Interviewer: How does a nanobody grip a site where greasy strands lie beside charged side chains and a loop of small residues offers mostly backbone? The target is the tetrapod CO040 protein: MLGRVCRPAVSVTAVARAAAVRAHTMPRKEGKEGKGRKTEPPAAAHPAGPVVLDKSGSVLIAVHAKPGSKLNAVTDVTTEAVGVAIAAPPTEGEANAELCLYLSKVLEVRKSEVNLHKGGKSREKVVKISAAITPEVVLEKLKSEASKS

The starting nanobody is: QVQLVESGGGLVQAGGSLRLSCAVSGRTSSVKAVGWFRQAPGKEREFVATILLVFDLELYADSVKGRFTISRDTAKNMVFLQMNSLKIEDTALYYCAVSKLYYSETYSKPSVYDYWGQGTQVTVSS

Here is the predicted structure of the unmutated complex.
């Protein structure tokens, strides 16, 4: 109590304030405790993932390319990238063209709507989809394709 | 372990420009987004701009569009915020922040950033 109760109330000062001062601490880690009431949907409406919209409404996909495979496949979908095995000829330009063609089939969009946005000589690539398709549908199709392998 | 050091803040007259820098070190391969936030005394931390690195996608708060530009120097692991046409209400402590994940819609929320710098003060005077 504050004293037993009481006093301290006043002296409560130390007790309460200790918790209050963490100027350096990000207060939200506690996230929101919405635990006391309906919890905020946990990022459910905005999941982390390798597929985003750009400013023009096109969809961008972060791809981790795995060339030199015997067959094309979506190998995995992580929060950081979509792994894609590519049955590539010896030239790098043909591997990039094969990636875009394969993804057009997986996403069921026109070949002309799938272009390599970045990463021509890199295994870390960005593919741009200019079709009328949402990031959620793209991600769903990629995850479905990954489950076949 | 990502470390962030901001620099480039200072005192500037309204209408002027400043360029802030964020040096990113440590496990830089885990860095997916680098953002700038600001906090004026007595106010909540406010989103300014972010860049989603692999996508080269730049995203801005409405209050700074057209005046501020975020950019990066990949070779130096540096991210910059060019601030033009500064207003008195841009006065704040500016923080650089890093996320290890890409968020499609919530990149403006502080809660999605894993590491933060100590901040650099920008003061705009009349």
């Amino acid at each position: 109590m504050l004293g037993r109760v009481c006093r301290p109330a006043v002296s409560v000062t130390a007790v309460a304030r200790a918790a209050a001062v963490r100027a350096h601490t990000m207060p939200r880690k506690e996230g929101k405790e919405g635990k006391g009431r309906k919890t905020e949907p946990p990022a459910a409406a905005h999941p982390a993932g390798p597929v985003v919209l750009d400013k023009s409404g096109s969809v961008l996909i972060a791809v981790h390319a795995k060339p030199g495979s015997k067959l094309n496949a979506v190998t995995d979908v992580t929060t950081e990238a979509v792994g894609v095995a590519i049955a590539a000829p010896p030239t790098e330009g043909e591997a990039n063209a094969e990636l875009c063609l394969y993804l057009s089939k997986v996403l069921e969009v026109r070949k002309s709507e799938v272009n390599l946005h970045k990463g021509g000589k890199s295994r870390e690539k960005v593919v741009k989809i200019s079709a009328a398709i949402t990031p959620e549908v793209v991600l769903e199709k990629l995850k479905s394709e990954a489950s076949k392998s | 372990q990502v470390q962030l050091v901001e620099s480039g803040g200072g005192l500037v007259q309204a209408g002027g420009s400043l360029r802030l820098s964020c040096a990113v070190s440590g496990r830089t391969s885990s860095v997916k987004a680098v953002g700038w936030f600001r906090q004026a005394p007595g106010k909540e931390r406010e989103f300014v701009a972010t860049i989603l690195l692999v996508f080269d996608l730049e995203l801005y708060a409405d209050s700074v569009k057209g005046r501020f530009t975020i950019s990066r120097d990949t070779a130096k692991n540096m991210v910059f915020l060019q601030m033009n046409s500064l207003k008195i209400e841009d006065t704040a402590l500016y923080y650089c922040a890093v996320s290890k994940l890409y968020y499609s819609e919530t990149y403006s929320k502080p809660s999605v950033y894993d590491y933060w710098g100590q901040g650099t003060q920008v003061t705009v005077s009349s």

Designer: It needs nonpolar surface for the strands and polar partners along their edges. Every structure and binding verdict here comes from computation, with nothing measured. Numbering runs sequentially along each chain, without an antibody scheme.

Interviewer: Take S111->D in the binder's CDR3, where the serine has no stable target contact. Is this mutant predicted to bind worse than the start?

Designer: No, it is predicted to bind better and becomes the running best. The aspartate has no stable partner either, but the pose shifts and binder S104 gains a backbone-to-backbone hydrogen bond with target L53. Any benefit seems indirect.

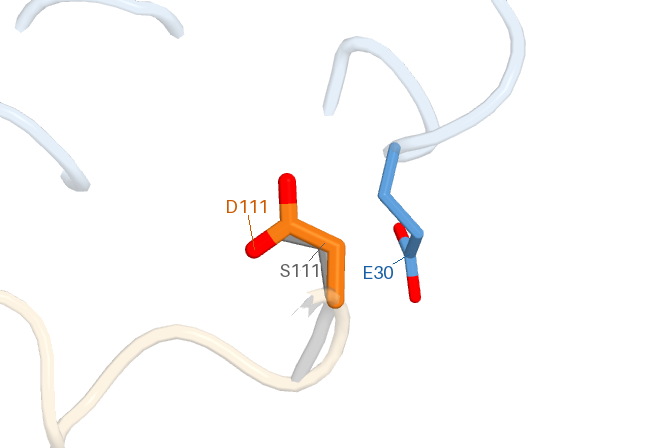
S111->D near target E30, with the old binder overlaid on the new pose and, as in all close-ups, the old side chain gray, the new one orange and target residues blue. The close-ups each come from a single predicted structure, whose polar contacts are dashed; the text goes by what most predictions agree on, which may be fewer bonds.

Interviewer: Binder E58, in CDR2, only grazes target K55. Is E58->D a predicted improvement or regression?

Designer: An improvement, and it carries forward. D58 forms a salt bridge with K55, so the shorter acid probably places its charge better. The pose moves too. Binder K109 meets target H46, and binder S104 settles against target V52, leaves P135 and changes its hydrogen bond to the L53 backbone. Binder K32 loses a salt bridge with target E80.

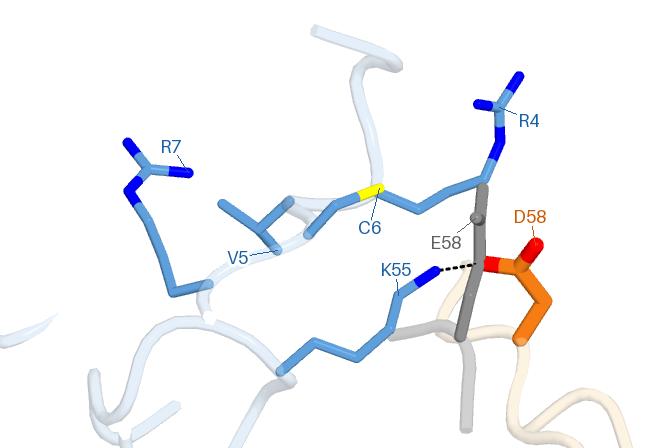
E58->D with target K55 and R4 through R7.

Interviewer: Now A33->Q with D111->E. Binder A33, in CDR1, has no lasting contact, while D111 by now hydrogen-bonds to target H46. Is the pair bad news for predicted binding?

Designer: No, predicted binding rises, and both substitutions join the running best. E111 keeps the hydrogen bond and also rests against H46, plausibly through its extra methylene. Q33 finds no stable partner, and binder S104 loses its bond to target L53 as the pose shifts. Neither substitution can take sole credit.

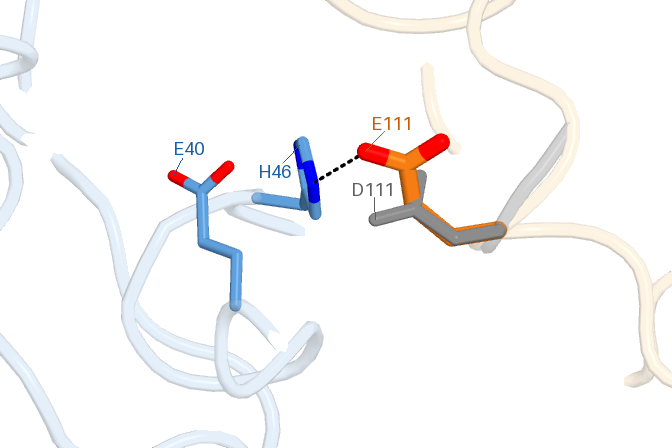
D111->E with target E40 and H46, the old binder overlaid on the new pose.

Interviewer: Binder F55, in CDR2, lies against target P50, V52, L60, I61, A62 and V126. Does F55->M make a worse binder than the running best?

Designer: Yes, far worse in the prediction. In a shifted pose, methionine keeps V52, L60 and A62 but loses the rest. A thin, flexible chain apparently cannot cover this hydrophobic patch as a flat ring does.

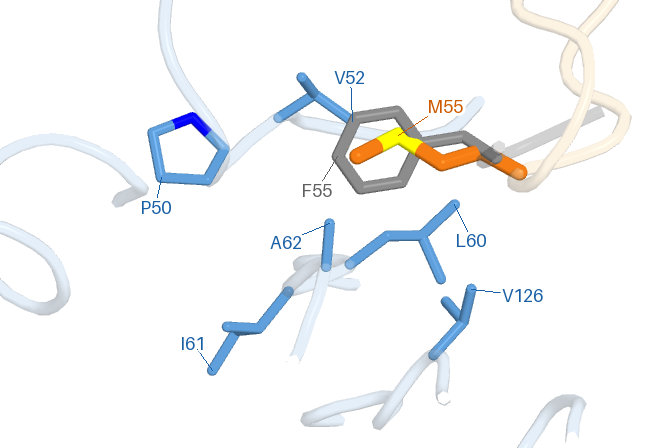
F55->M with target P50, V52, L60, I61, A62 and V126.

Interviewer: Consider V54->D with D58->Y in CDR2. Binder V54 brushes target A62, K118 and V126, and D58 holds target K55 by a salt bridge and a backbone hydrogen bond. Improvement or regression?

Designer: A large predicted regression, with no reliable pose to inspect. Tyrosine cannot make the salt bridge, and aspartate brings charge beside nonpolar residues. Either or both could be responsible.

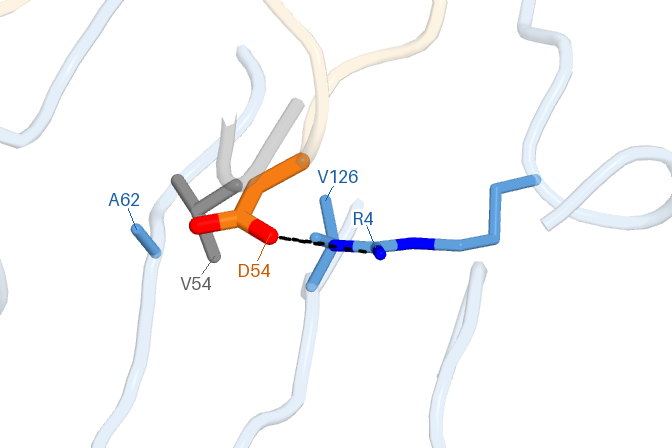
V54->D with target R4, A62 and V126.

Interviewer: What about F55->Y, at the binder ring covering the hydrophobic patch? Is that bad news?

Designer: Yes, predicted binding suffers, though less than with methionine. Tyrosine hydrogen-bonds to the backbone of target P50 and keeps V52, L60, A62 and V126, but loses its packing against P50 and I61. The pose shifts, and binder D58 loses its backbone bond to target K55. Accommodating the hydroxyl seems to cost more than it earns.

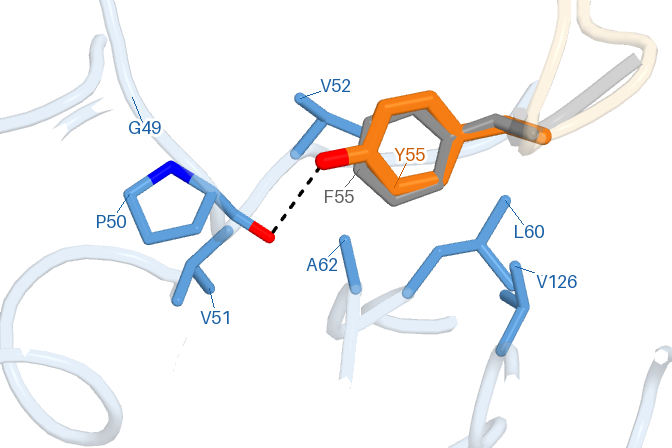
F55->Y with target G49 through V52, L60, A62 and V126.

Interviewer: Next, K32->Y with L57->I. Binder K32, in CDR1, leans on target E80, and L57, in CDR2, on target D54 and K55. Does this mutant bind worse?

Designer: Yes, it is predicted to bind far worse. Y32 still meets E80, but I57 leaves its partners and merely skims target V52, L53 and L60. CDR3 also slips along the target loop, with binder Y102's backbone bond moving from G49 to A48. Isoleucine's branching near the backbone may fit poorly, but the lost lysine charge could matter too.

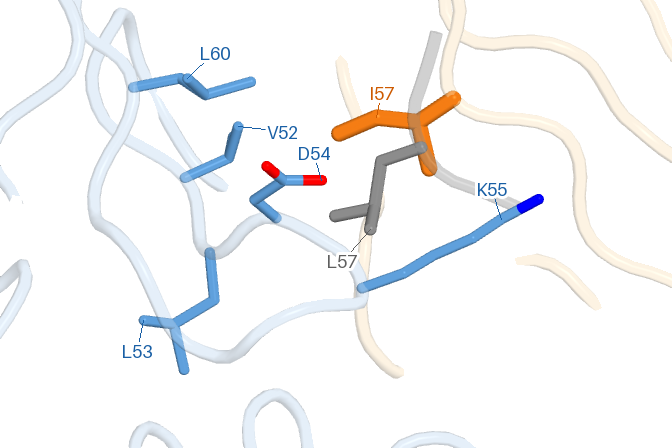
L57->I with target V52 through K55 and L60.

Interviewer: Binder Y103, in CDR3, sits against target H46, P47 and A48. Is Y103->L an improvement or a regression?

Designer: A large computed regression, and the binder cannot be placed with confidence. Histidine and proline make good partners for an aromatic face, which leucine lacks, though that explanation is only an inference.

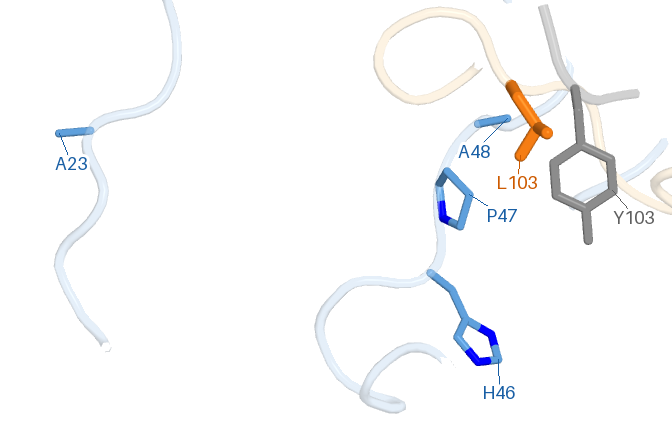
Y103->L with target A23, H46, P47 and A48.

Interviewer: Is L57->P bad news, given that this binder leucine rests on target D54 and K55?

Designer: Yes, predicted binding falls sharply, and no trustworthy pose emerges. Proline shortens the side chain's reach and constrains the backbone between binder F55 and D58, which could disturb both.

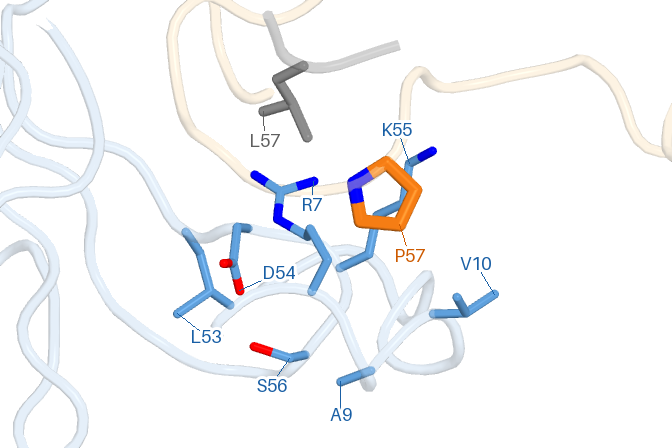
L57->P, overlaid on the earlier pose, with target R7, A9, V10 and L53 through S56.

Interviewer: Binder L52, in CDR2, has only a glancing contact with target V52. Does L52->P give a worse binder?

Designer: Yes, far worse by prediction, with no dependable placement. So faint a contact hardly explains that. Proline removes a backbone hydrogen-bond donor and may distort the start of the loop.

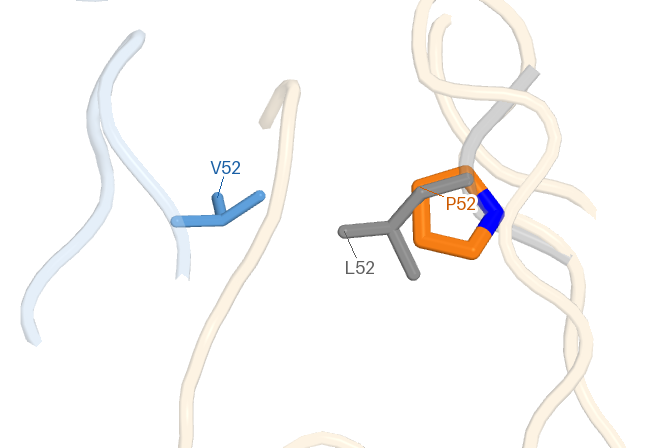
L52->P, overlaid on the earlier pose, with target V52.

Interviewer: Binder Y102, in CDR3, makes a backbone-to-backbone hydrogen bond with target G49. Improvement or regression for Y102->D?

Designer: A large predicted regression. The pose shifts, D102 only brushes G49, and binder E111 loses its hydrogen bond to target H46. Although the original bond uses the backbone, the tyrosine side chain may hold the loop in position to make it.

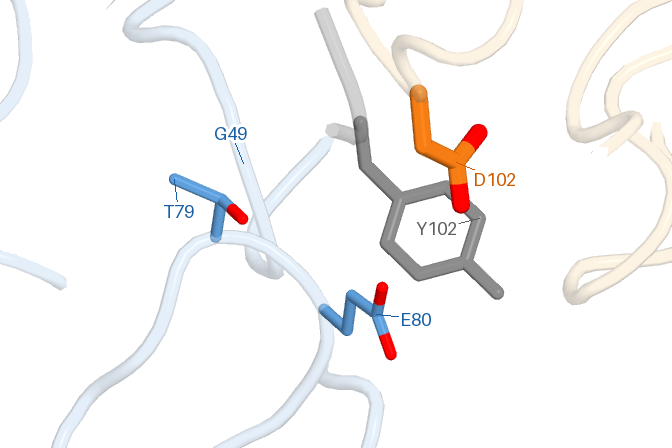
Y102->D with target G49, T79 and E80.

Interviewer: And Y103->S, replacing the binder ring that lies along target H46, P47 and A48? Bad news?

Designer: Yes, modelled binding drops steeply. Serine just grazes P47, and binder K109 and E111 both lose H46 in the shifted pose. New contacts from binder L52 and S104 to target V52 and L53 don't compensate. Together with the leucine mutant, this suggests the ring anchors CDR3.

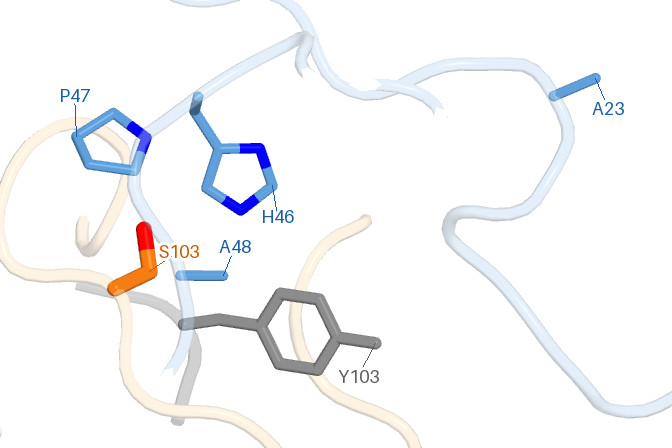
Y103->S with target A23, H46, P47 and A48.

Interviewer: With Y102->K, lysine takes the binder position whose backbone bonds to target G49. Is it a worse binder than the running best?

Designer: Yes, it is predicted to be far worse and has no credible pose. Both charges fare badly here, so losing tyrosine's shape or neutrality is a likelier cause than the sign of the charge.

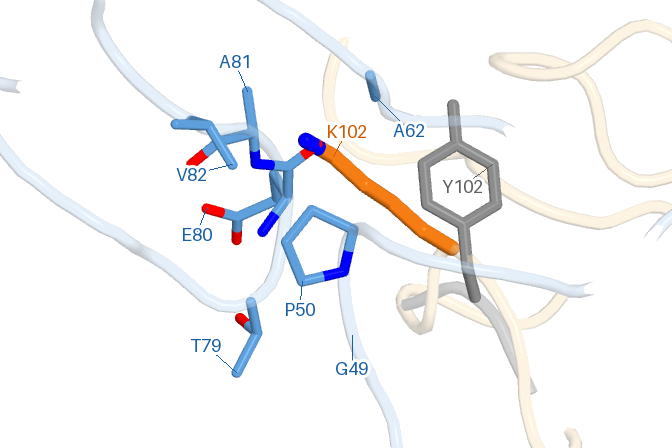
Y102->K, overlaid on the earlier pose, with target G49, P50, A62 and T79 through V82.

Interviewer: Binder E111 hydrogen-bonds to target H46 and lies against it. Is E111->H an improvement or a regression?

Designer: A predicted regression. H111 has no stable target contact, the pose moves, and binder K109 loses H46 as well. A carboxylate probably suits the target histidine better than another imidazole does.

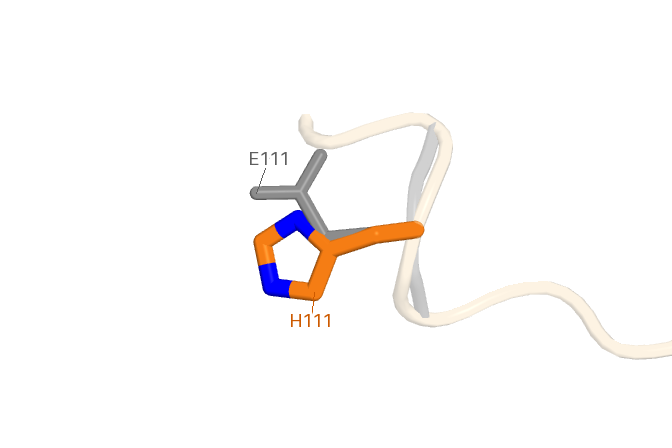
E111->H, with the old binder overlaid on the new pose and no target residue close enough to draw.

Interviewer: Binder T106, in CDR3, also touches and hydrogen-bonds to target H46. Is T106->Y bad news?

Designer: Yes, predicted binding suffers. Tyrosine contacts H46 and P47 but gives up the hydrogen bond, and in the shifted pose binder D58 loses its backbone bond to target K55. Added bulk seems a poor trade for a small, well-placed hydroxyl.

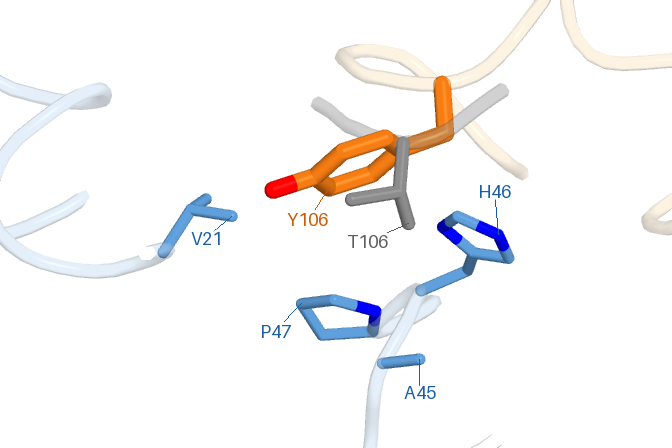
T106->Y with target V21, A45, H46 and P47.

Interviewer: Which design comes out best overall?

Designer: The one carrying A33->Q, E58->D and S111->E, the last by way of aspartate. It has a confidently modelled interface and is predicted to bind far better than the start: QVQLVESGGGLVQAGGSLRLSCAVSGRTSSVKQVGWFRQAPGKEREFVATILLVFDLDLYADSVKGRFTISRDTAKNMVFLQMNSLKIEDTALYYCAVSKLYYSETYSKPEVYDYWGQGTQVTVSS

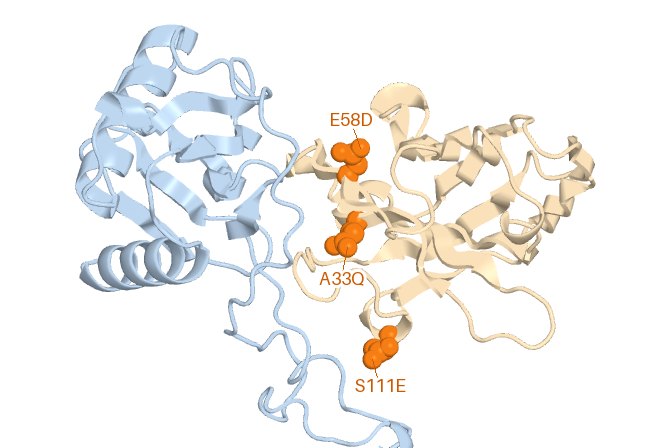
The final complex, with the target pale blue, the binder pale orange and side chains that differ from the start as orange spheres.

Interviewer: So what does this target want from a binder?

Designer: In CDR2, the predictions favor phenylalanine at binder position 55, covering the hydrophobic patch around target V52, L60 and A62. Beside it they favor keeping L57 against target D54 and K55, with a short acid at binder 58 to pair with that lysine.

In CDR3, they favor Y102 with its backbone bonded to target G49, and aromatic Y103 along target H46 through A48. Binder T106 and E111 give H46 hydrogen-bond partners, while K109 and V112 sit against it. Like charges remain between binder R72 and target K118, and binder E105 and target E136, but no mutant tests them.

The predictions argue against proline at binder 52 or 57, charge at 102, losing the rings at 55 or 103, and any substitution that trades away the hydrogen bonds to target H46.